# Substitutions in a nanobody against cytochrome c biogenesis protein CcdA

The site on cytochrome c biogenesis protein CcdA posed a mixed chemical problem. Exposed backbone at the end of a helix and along the next loop lay beside a proline, several aromatic rings and a scattering of acidic side chains. A nanobody (VHH) covering such a surface had to fit the nonpolar patches while compensating polar groups for the water they lost.

Nothing was measured in a lab: the structures and the effect of each substitution were all computed predictions.

Target sequence: MTEYIQVITTVEKKADAEKIAKTLVEKRIAACVQILGPVTSLFQWEGKLDTAQEYLCLIKSRDDLFSELETAIKNMHPYEVPEILGTPITRTGNDYLNWLAAELKA

Starting nanobody sequence: QLQLVESGGGLVQAGGSLRLSCTASGSTNVMGWFRQGPGKEREFVASINKGGVLIEYADSVKGRFTISRDNAKNTLYLQMNSLKSEDTAVYYCAAERNFRGAQPYVHWGKGTRVTVSS

Predicted structure:
Amino acid sequence: MTEYIQVITTVEKKADAEKIAKTLVEKRIAACVQILGPVTSLFQWEGKLDTAQEYLCLIKSRDDLFSELETAIKNMHPYEVPEILGTPITRTGNDYLNWLAAELKA
Amino acid sequence: QLQLVESGGGLVQAGGSLRLSCTASGSTNVMGWFRQGPGKEREFVASINKGGVLIEYADSVKGRFTISRDNAKNTLYLQMNSLKSEDTAVYYCAAERNFRGAQPYVHWGKGTRVTVSS
Repeated sequence: MTEYIQVITTVEKKADAEKIAKTLVEKRIAACVQILGPVTSLFQWEGKLDTAQEYLCLIKSRDDLFSELETAIKNMHPYEVPEILGTPITRTGNDYLNWLAAELKA
Repeated sequence: QLQLVESGGGLVQAGGSLRLSCTASGSTNVMGWFRQGPGKEREFVASINKGGVLIEYADSVKGRFTISRDNAKNTLYLQMNSLKSEDTAVYYCAAERNFRGAQPYVHWGKGTRVTVSS
């Protein structure tokens, strides 16, 4: 639980996802960000079922960087309550683990 | 209800500068400036998110106008430099109520007039 995580955030515009991804990698608080989309999101909003097209950022990082990730993402996010979810990476190949460690800041 | 009040409009000579302000009655994330010239449709000018990192400008103002905000005062600014006669318009402050994407600007001020004379 004290090692690596994948963090997910979601935005409507691909350009916003790209800016988030670039900033996180440049700051070395993410080793890699994959941008997937468009996806169709369904959710309740103002009492009604609503839908939107969005892009997901899949962020490879370390658990102790989560607070920095959350702060950086919020500063770049257009939503009032942005989706920011962390999922532990419980298994990874040894070479990939070494790469993650090398690319993330100390 | 969120209320937006613009100020700072006036008469200015071409090549001059003017700073617009917009005070919001509460906190909001994305805010922006729009303008409507005589006989024209309202057009986007600039936008900024609460974090101050997501900033967009219309091509016609890029390099001349600077959007900023002071979140402690709930105030949005537009610094307008190198003004041209085509910048003559009523300038509107706007705010999104964007819980999750797809929602356009839904809160609007009454506008402040900017006239650029030759």

Numbering ran sequentially along each chain, with no antibody scheme. Each candidate was made from the best design at that point, called the template, and compared with it.

In the starting model, binder Asn29, Val30 and Asn49 met the target stretch from Asn75 to Glu80. Binder Val53 and Leu54 lay by the target helices, and binder Glu56 paired with target Lys13. The nanobody's CDR3 loop, including Asn98, Phe99, Arg100 and Gln103, covered target Phe43, Trp45 and Tyr79 and reached the acids around them.

## Arg100Asn

Arg100Asn ranked about level with the template and was not kept. The arginine had packed against target Phe43 and formed salt bridges with Glu54 and Glu83, whereas asparagine only grazed the surface. Elsewhere, binder Glu56 lost its salt bridge and binder Glu96 came near the like-charged target Glu12. A new salt bridge from binder Arg97 and a backbone hydrogen bond from binder Phe99, both to target Glu80, may have offset these costs.

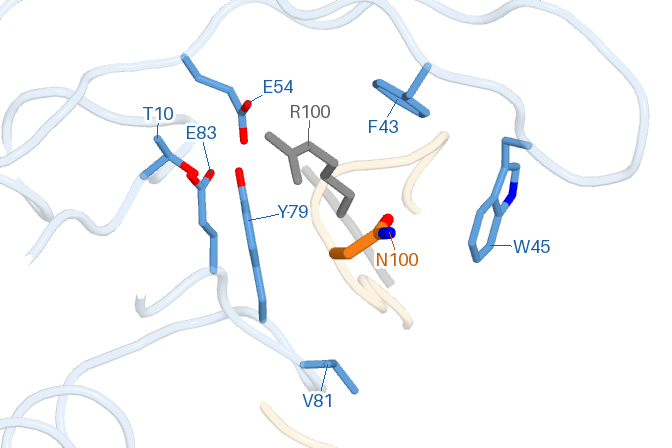
Arg100Asn near target Phe43, Glu54 and Glu83, with the old side chain in gray, the new one in orange and target residues in blue. Here and below, any dashes link polar atoms that lie close in one sampled model; the text counts only contacts that most of the models share.

## Leu54Phe

Leu54Phe scored below the template. Leucine had nestled among target Asp16, Lys19, Met76, His77 and Pro78. The candidate could not be placed reliably, so its contacts were unknown, but a rigid ring may have fitted poorly in a space that accommodated a smaller, branched side chain.

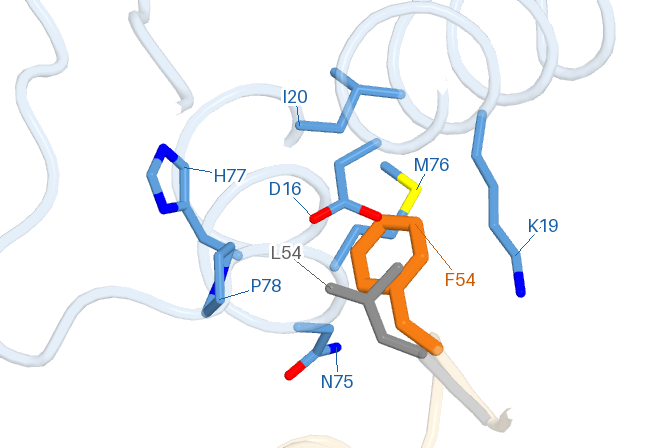
Leu54Phe laid onto the earlier design's pose, with target Asp16, Lys19, Met76, His77 and Pro78.

## Gly101Ala

Predicted affinity was lower with Gly101Ala. Glycine had made only glancing contact with target Glu12 and Tyr79, and the alanine candidate's position was uncertain. The contacts did not explain the decline, although the loop may have depended on glycine's small size or backbone freedom.

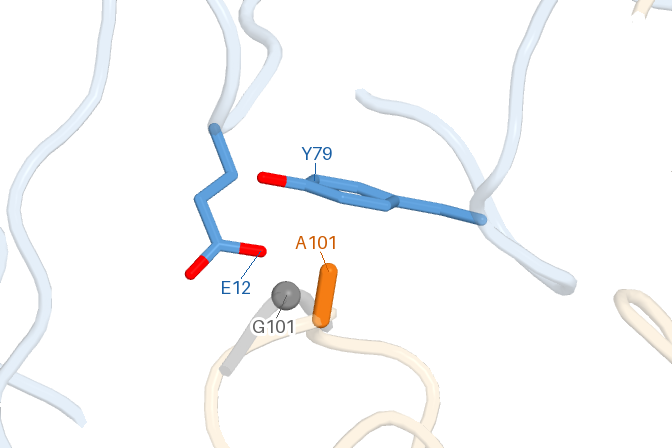
Gly101Ala beside target Glu12 and Tyr79.

## Phe99Gly

The Phe99Gly candidate ranked worse than the template. The phenyl ring had rested against target Trp45 and Val81. No dependable arrangement emerged with glycine, but removing the side chain presumably uncovered this hydrophobic patch and may also have loosened the loop.

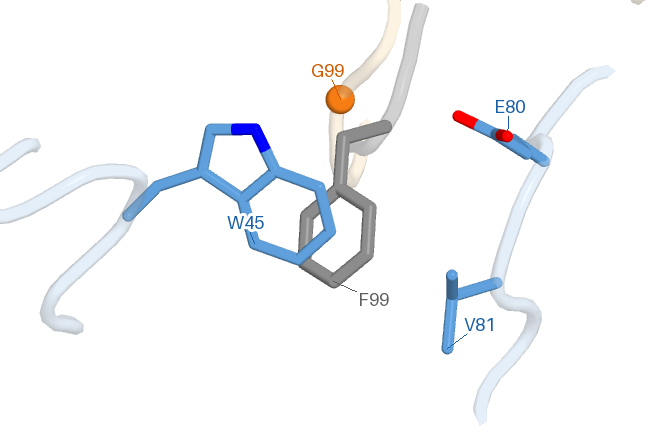
Phe99Gly with target Trp45, Glu80 and Val81.

## Leu54Trp

Leu54Trp was expected to reduce affinity. The prediction left it unclear whether tryptophan could occupy leucine's place between target Lys19 and the Met76 to Pro78 segment. Together with the phenylalanine result, this suggested that the recess was poorly shaped for large aromatic groups, however hydrophobic.

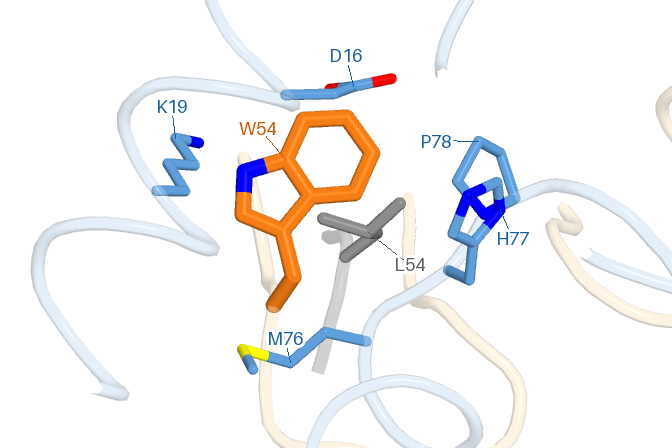
Leu54Trp among target Asp16, Lys19, Met76, His77 and Pro78.

## Phe99Ile

Phe99Ile left the ranking essentially unchanged, and the template kept phenylalanine. The modelled complex was too uncertain to show whether isoleucine preserved the packing against target Trp45 and Val81. Since glycine had ranked lower, hydrophobic bulk may have mattered more here than aromatic character.

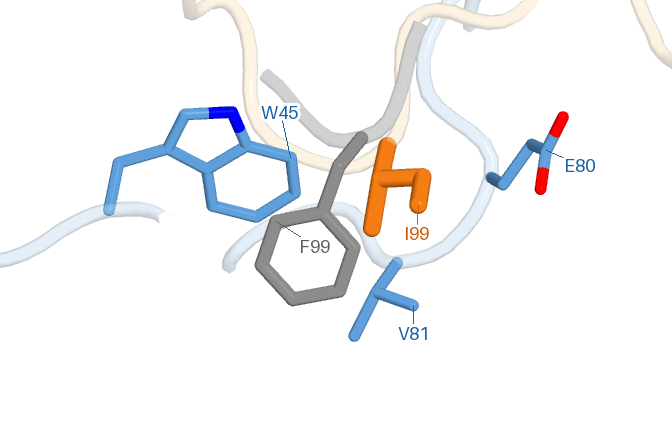
Phe99Ile next to target Trp45, Glu80 and Val81.

## Asn29Met

Asn29Met ranked lower than the template. Asparagine had hydrogen-bonded to the backbone of target His77, Pro78 and Tyr79 while leaning on the proline. The candidate had no trustworthy placement, but methionine lacks a side-chain hydrogen-bond donor, making the loss of those bonds a likely cause.

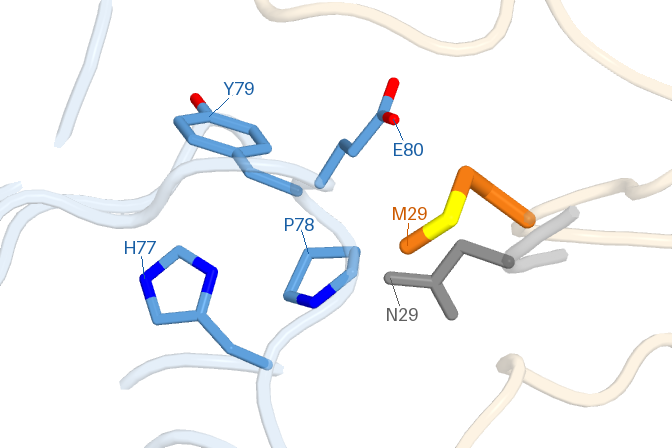
Asn29Met at the target loop from His77 to Glu80.

## Asn49Asp

With Asn49Asp, predicted affinity was lower. The original amide had bonded to the backbone of target Asn75 and His77, and the new contacts could not be established. Aspartate has nearly the same shape but is charged and cannot donate hydrogen bonds, which probably made it a poor partner for carbonyl oxygens at a helix end.

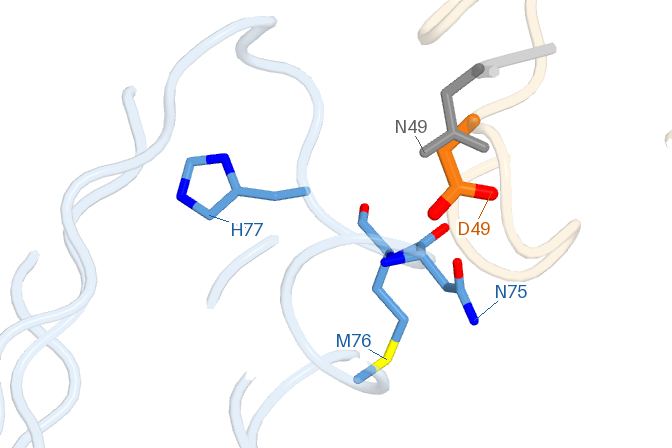
Asn49Asp with target Asn75, Met76 and His77.

## Val30Gln

Val30Gln scored below the template. Valine had made a compact nonpolar contact with target Pro78. A longer, polar side chain may have covered the proline ring less well, though the candidate's geometry was too doubtful to confirm this.

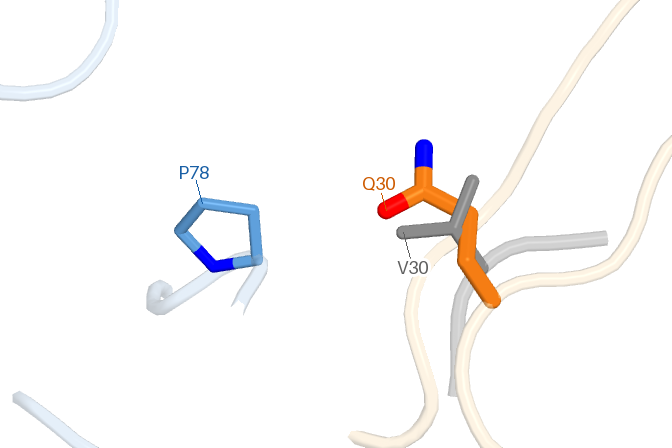
Val30Gln beside target Pro78.

## Asn29Asp

The Asn29Asp candidate ranked worse and gave no reliable binding geometry. Aspartate kept asparagine's size while replacing its amide with a carboxylate. As with methionine, the likely cost was the ability to donate hydrogen bonds to the target backbone from His77 to Tyr79. Repulsion from nearby target Glu80 may have added to it.

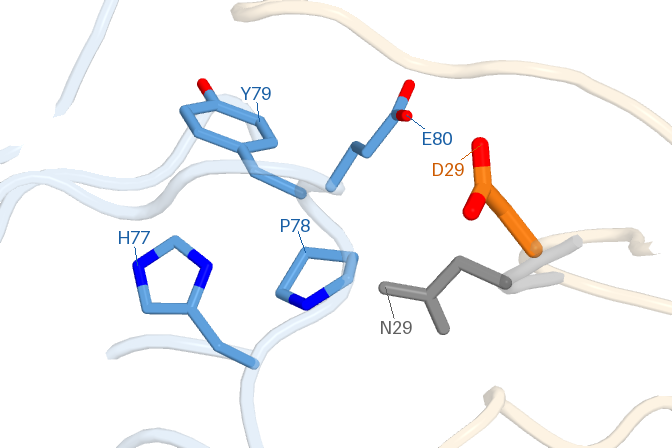
Asn29Asp with target His77, Pro78, Tyr79 and Glu80.

## Pro104Arg

Pro104Arg ranked higher, and this candidate became the template. Proline had made no consistent contact with the target, while arginine formed a salt bridge with target Glu12. Binder Gln103 also gained a hydrogen bond to target Asp50, although binder Asn49 lost its bond to target His77. The added charge pair plausibly helped, and removing proline's backbone constraint may have let the loop adjust.

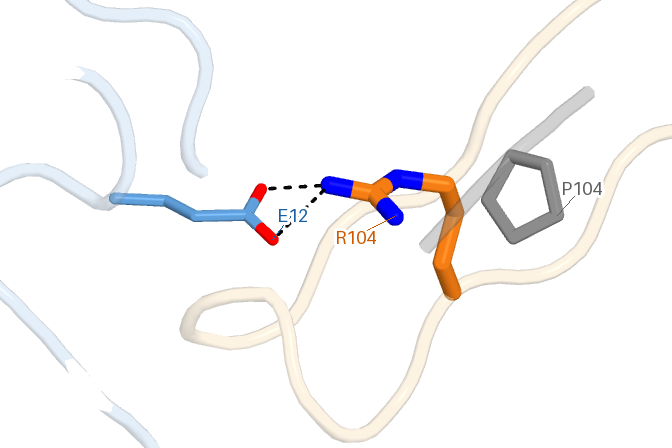
Pro104Arg and target Glu12, with the old binder laid onto the new pose.

## Arg100Lys

Arg100Lys scored about the same as the new template and was not carried forward. Lysine reproduced arginine's salt bridges with target Glu54 and Glu83 and its packing against Phe43 and Tyr79. Binder Asn49 also recovered its bond to target His77. Either long cation appeared to suit this spot, although the earlier asparagine result argued against a strict need for charge.

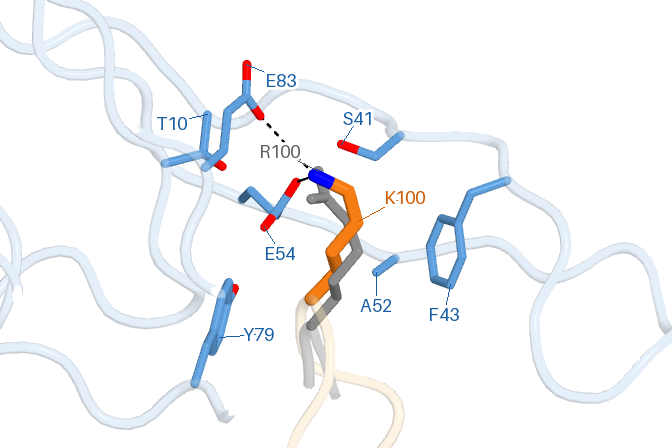
Arg100Lys among target Phe43, Glu54, Tyr79 and Glu83.

## Gly101Pro

Gly101Pro was expected to reduce affinity. Glycine had only brushed target Glu12 and Tyr79, and the proline candidate could not be positioned with confidence. Proline adds bulk and sharply restricts the backbone, so the result was consistent with the need for space or flexibility inferred from alanine.

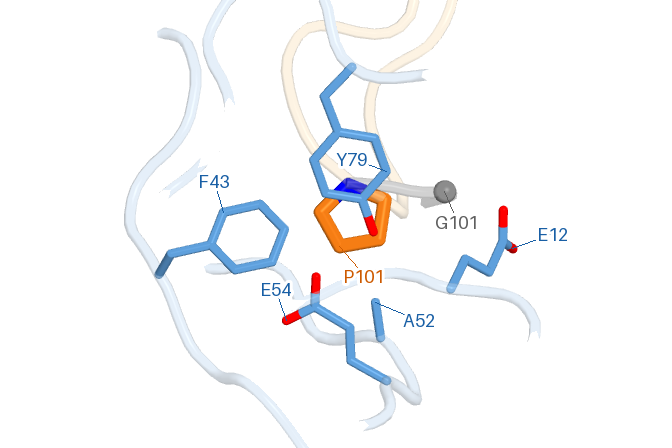
Gly101Pro near target Glu12, Phe43, Ala52, Glu54 and Tyr79.

## Gln103His

Gln103His scored above the template and was carried forward alongside Pro104Arg. Glutamine had hydrogen-bonded to target Trp45 and Asp50 and lain against the tryptophan. Histidine kept the Asp50 bond and packed against both residues, suggesting that a flat, polar ring fitted this surface more closely. Elsewhere, binder Asn49 regained its bond to target His77 and binder Val53 settled against target Lys19, either of which may have contributed.

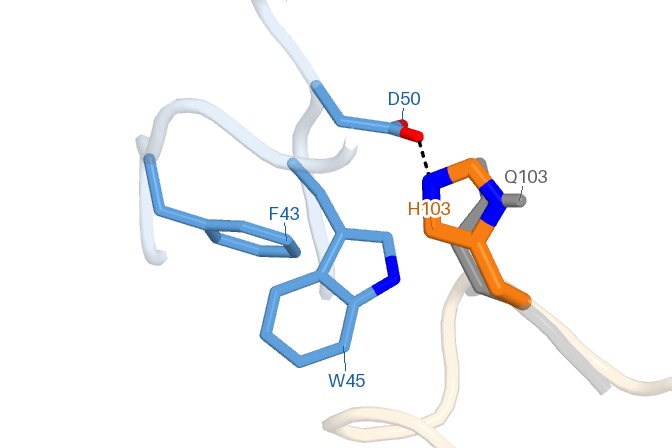
Gln103His with target Phe43, Trp45 and Asp50.

## Asn29Gly

Predicted affinity was far lower with Asn29Gly. Glycine left no side chain to bond with the backbone of target His77, Pro78 and Tyr79, and no credible complex was obtained. Methionine, aspartate and glycine differed widely in size and charge, so the missing amide was the simplest shared explanation.

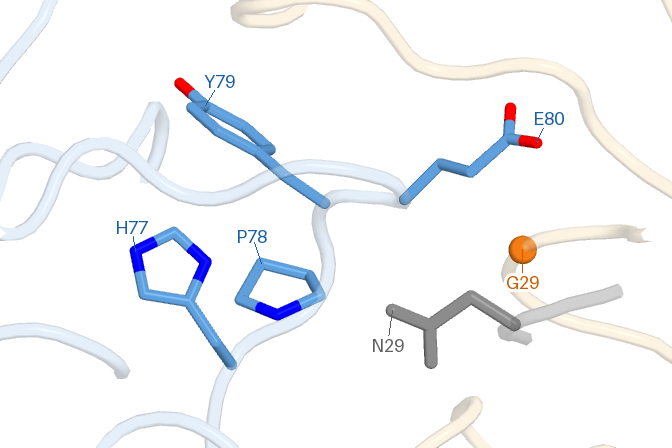
Asn29Gly beside the target loop from His77 to Glu80.

## Val30Tyr

Val30Tyr ranked far worse than the template. Tyrosine gave up valine's contact with target Pro78 and found no lasting replacement. Neighbouring binder Asn29 also lost its packing against that proline and its hydrogen bonds to target His77 and Glu80. Like glutamine, tyrosine may have been too large or polar for the position, and here the disturbance spread to the adjacent residue.

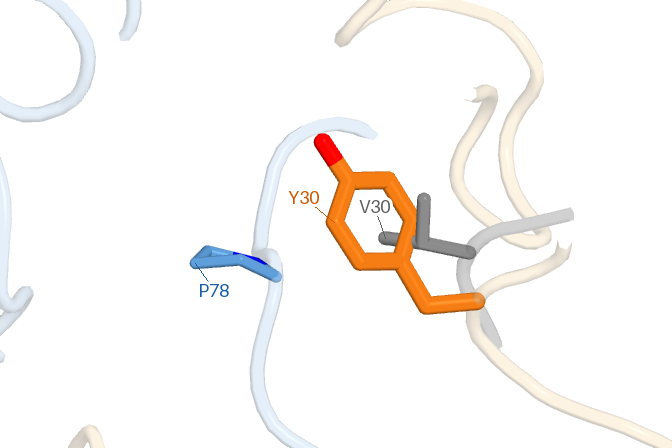
Val30Tyr with target Pro78.

## Asn49Gln

Asn49Gln ranked far higher and joined Gln103His + Pro104Arg in the template. Glutamine retained the hydrogen bonds to the backbone of target Asn75 and His77 and added packing against Met76 and His77. Unlike aspartate, it preserved the neutral amide, and its extra methylene apparently allowed a closer fit.

The surrounding interface shifted too. The backbones of binder Gly51 and Ile55 gained hydrogen bonds to target Asn75 and Lys19, respectively, and binder Arg97 came to rest on target Glu80. These gains seemed to outweigh the loss of binder Asn29's bonds to target Tyr79 and Glu80 and of binder Val53's contact with target Asn75.

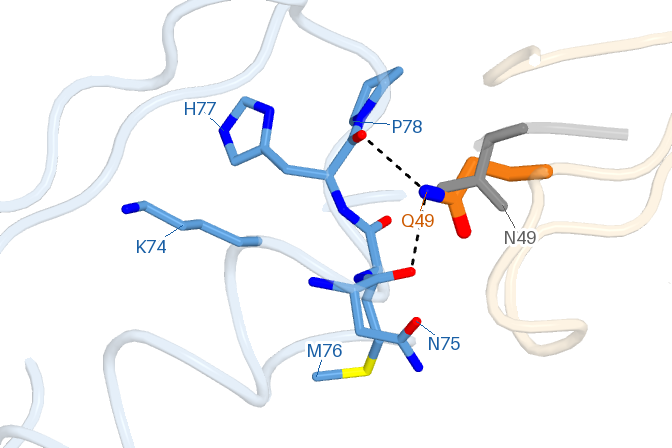
Asn49Gln along the target segment from Lys74 to Pro78.

## Gly101Met

Gly101Met scored far below the template. Glycine had scarcely reached target Phe43, Thr51 and Ala52, whereas methionine packed against Phe43, Glu54 and Tyr79. Binder Arg100, however, lost its hydrogen bond to target Ser41 and both its packing and salt bridge with Glu54. A new salt bridge between binder Arg97 and target Glu80 evidently did not compensate. Since Arg100 itself had been replaceable, broader crowding or loop strain seemed likely, which would also fit the alanine and proline results.

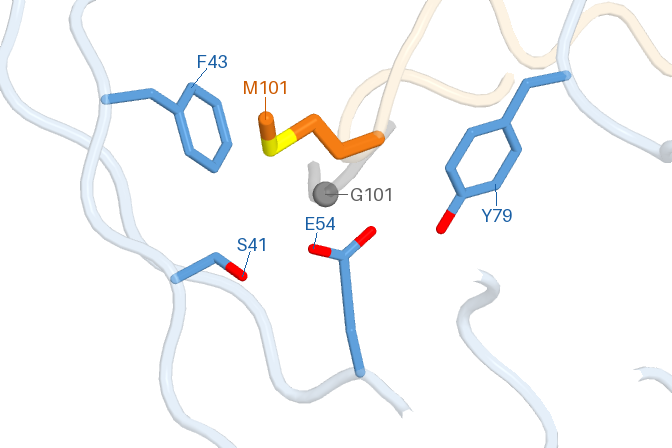
Gly101Met with target Ser41, Phe43, Glu54 and Tyr79, the old binder laid onto the new pose.

## Asn29Met on the Gln49 template

Repeated on this template, Asn29Met ranked far lower. Asparagine had still bonded to the backbone of target His77 and Pro78. Methionine instead lay against target Glu80 and hydrogen-bonded to it through the binder backbone. Binder Val53 also lost its packing against target Lys19, and binder Arg100 its bond to target Ser41. The new contacts appeared to be a poor exchange for those of the amide.

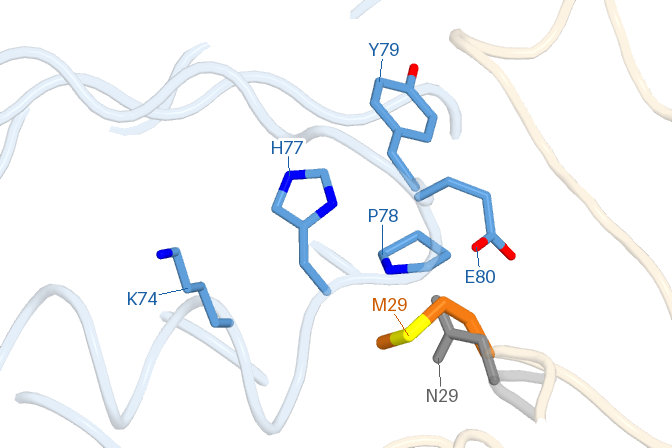
Asn29Met near target Lys74 and the loop from His77 to Glu80.

## The final design and what the predictions favored

The best design overall carried Asn49Gln + Gln103His + Pro104Arg. It ranked far better than the start, and its interface was predicted with confidence.

Final nanobody sequence: QLQLVESGGGLVQAGGSLRLSCTASGSTNVMGWFRQGPGKEREFVASIQKGGVLIEYADSVKGRFTISRDNAKNTLYLQMNSLKSEDTAVYYCAAERNFRGAHRYVHWGKGTRVTVSS

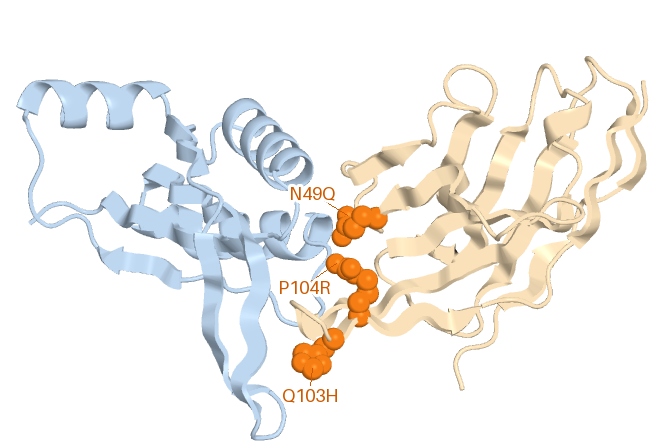
The whole final complex, with the target in pale blue, the binder in pale orange and the side chains of Asn49Gln + Gln103His + Pro104Arg as orange spheres.

Against the exposed target backbone from Asn75 to Pro78, the predictions favored neutral amides: asparagine at binder position 29 and the longer glutamine at 49. Beside them, they favored compact aliphatic side chains, with binder Val30 on target Pro78 and binder Leu54 between that proline and target Asp16 and Lys19.

In CDR3, the preferred pattern was a bulky hydrophobe at position 99 and histidine at 103 around target Trp45, with the histidine also bonding to target Asp50. Arginine at binder position 104 supplied a partner for target Glu12. Arginine or lysine at binder position 100 paired with target Glu54 and Glu83, although asparagine was tolerated in the starting design. Binder Val53, Glu56 and Asn98 also contacted the target but were never varied.

The predictions disfavored removing the amide at binder position 29, putting an acid at 49, enlarging Val30, placing aromatic rings at 54, stripping the side chain from 99 and replacing Gly101. Added packing was favored where it kept a side chain's hydrogen-bonding ability, as at 49 and 103, and disfavored where it appeared to crowd the loop, as at 101.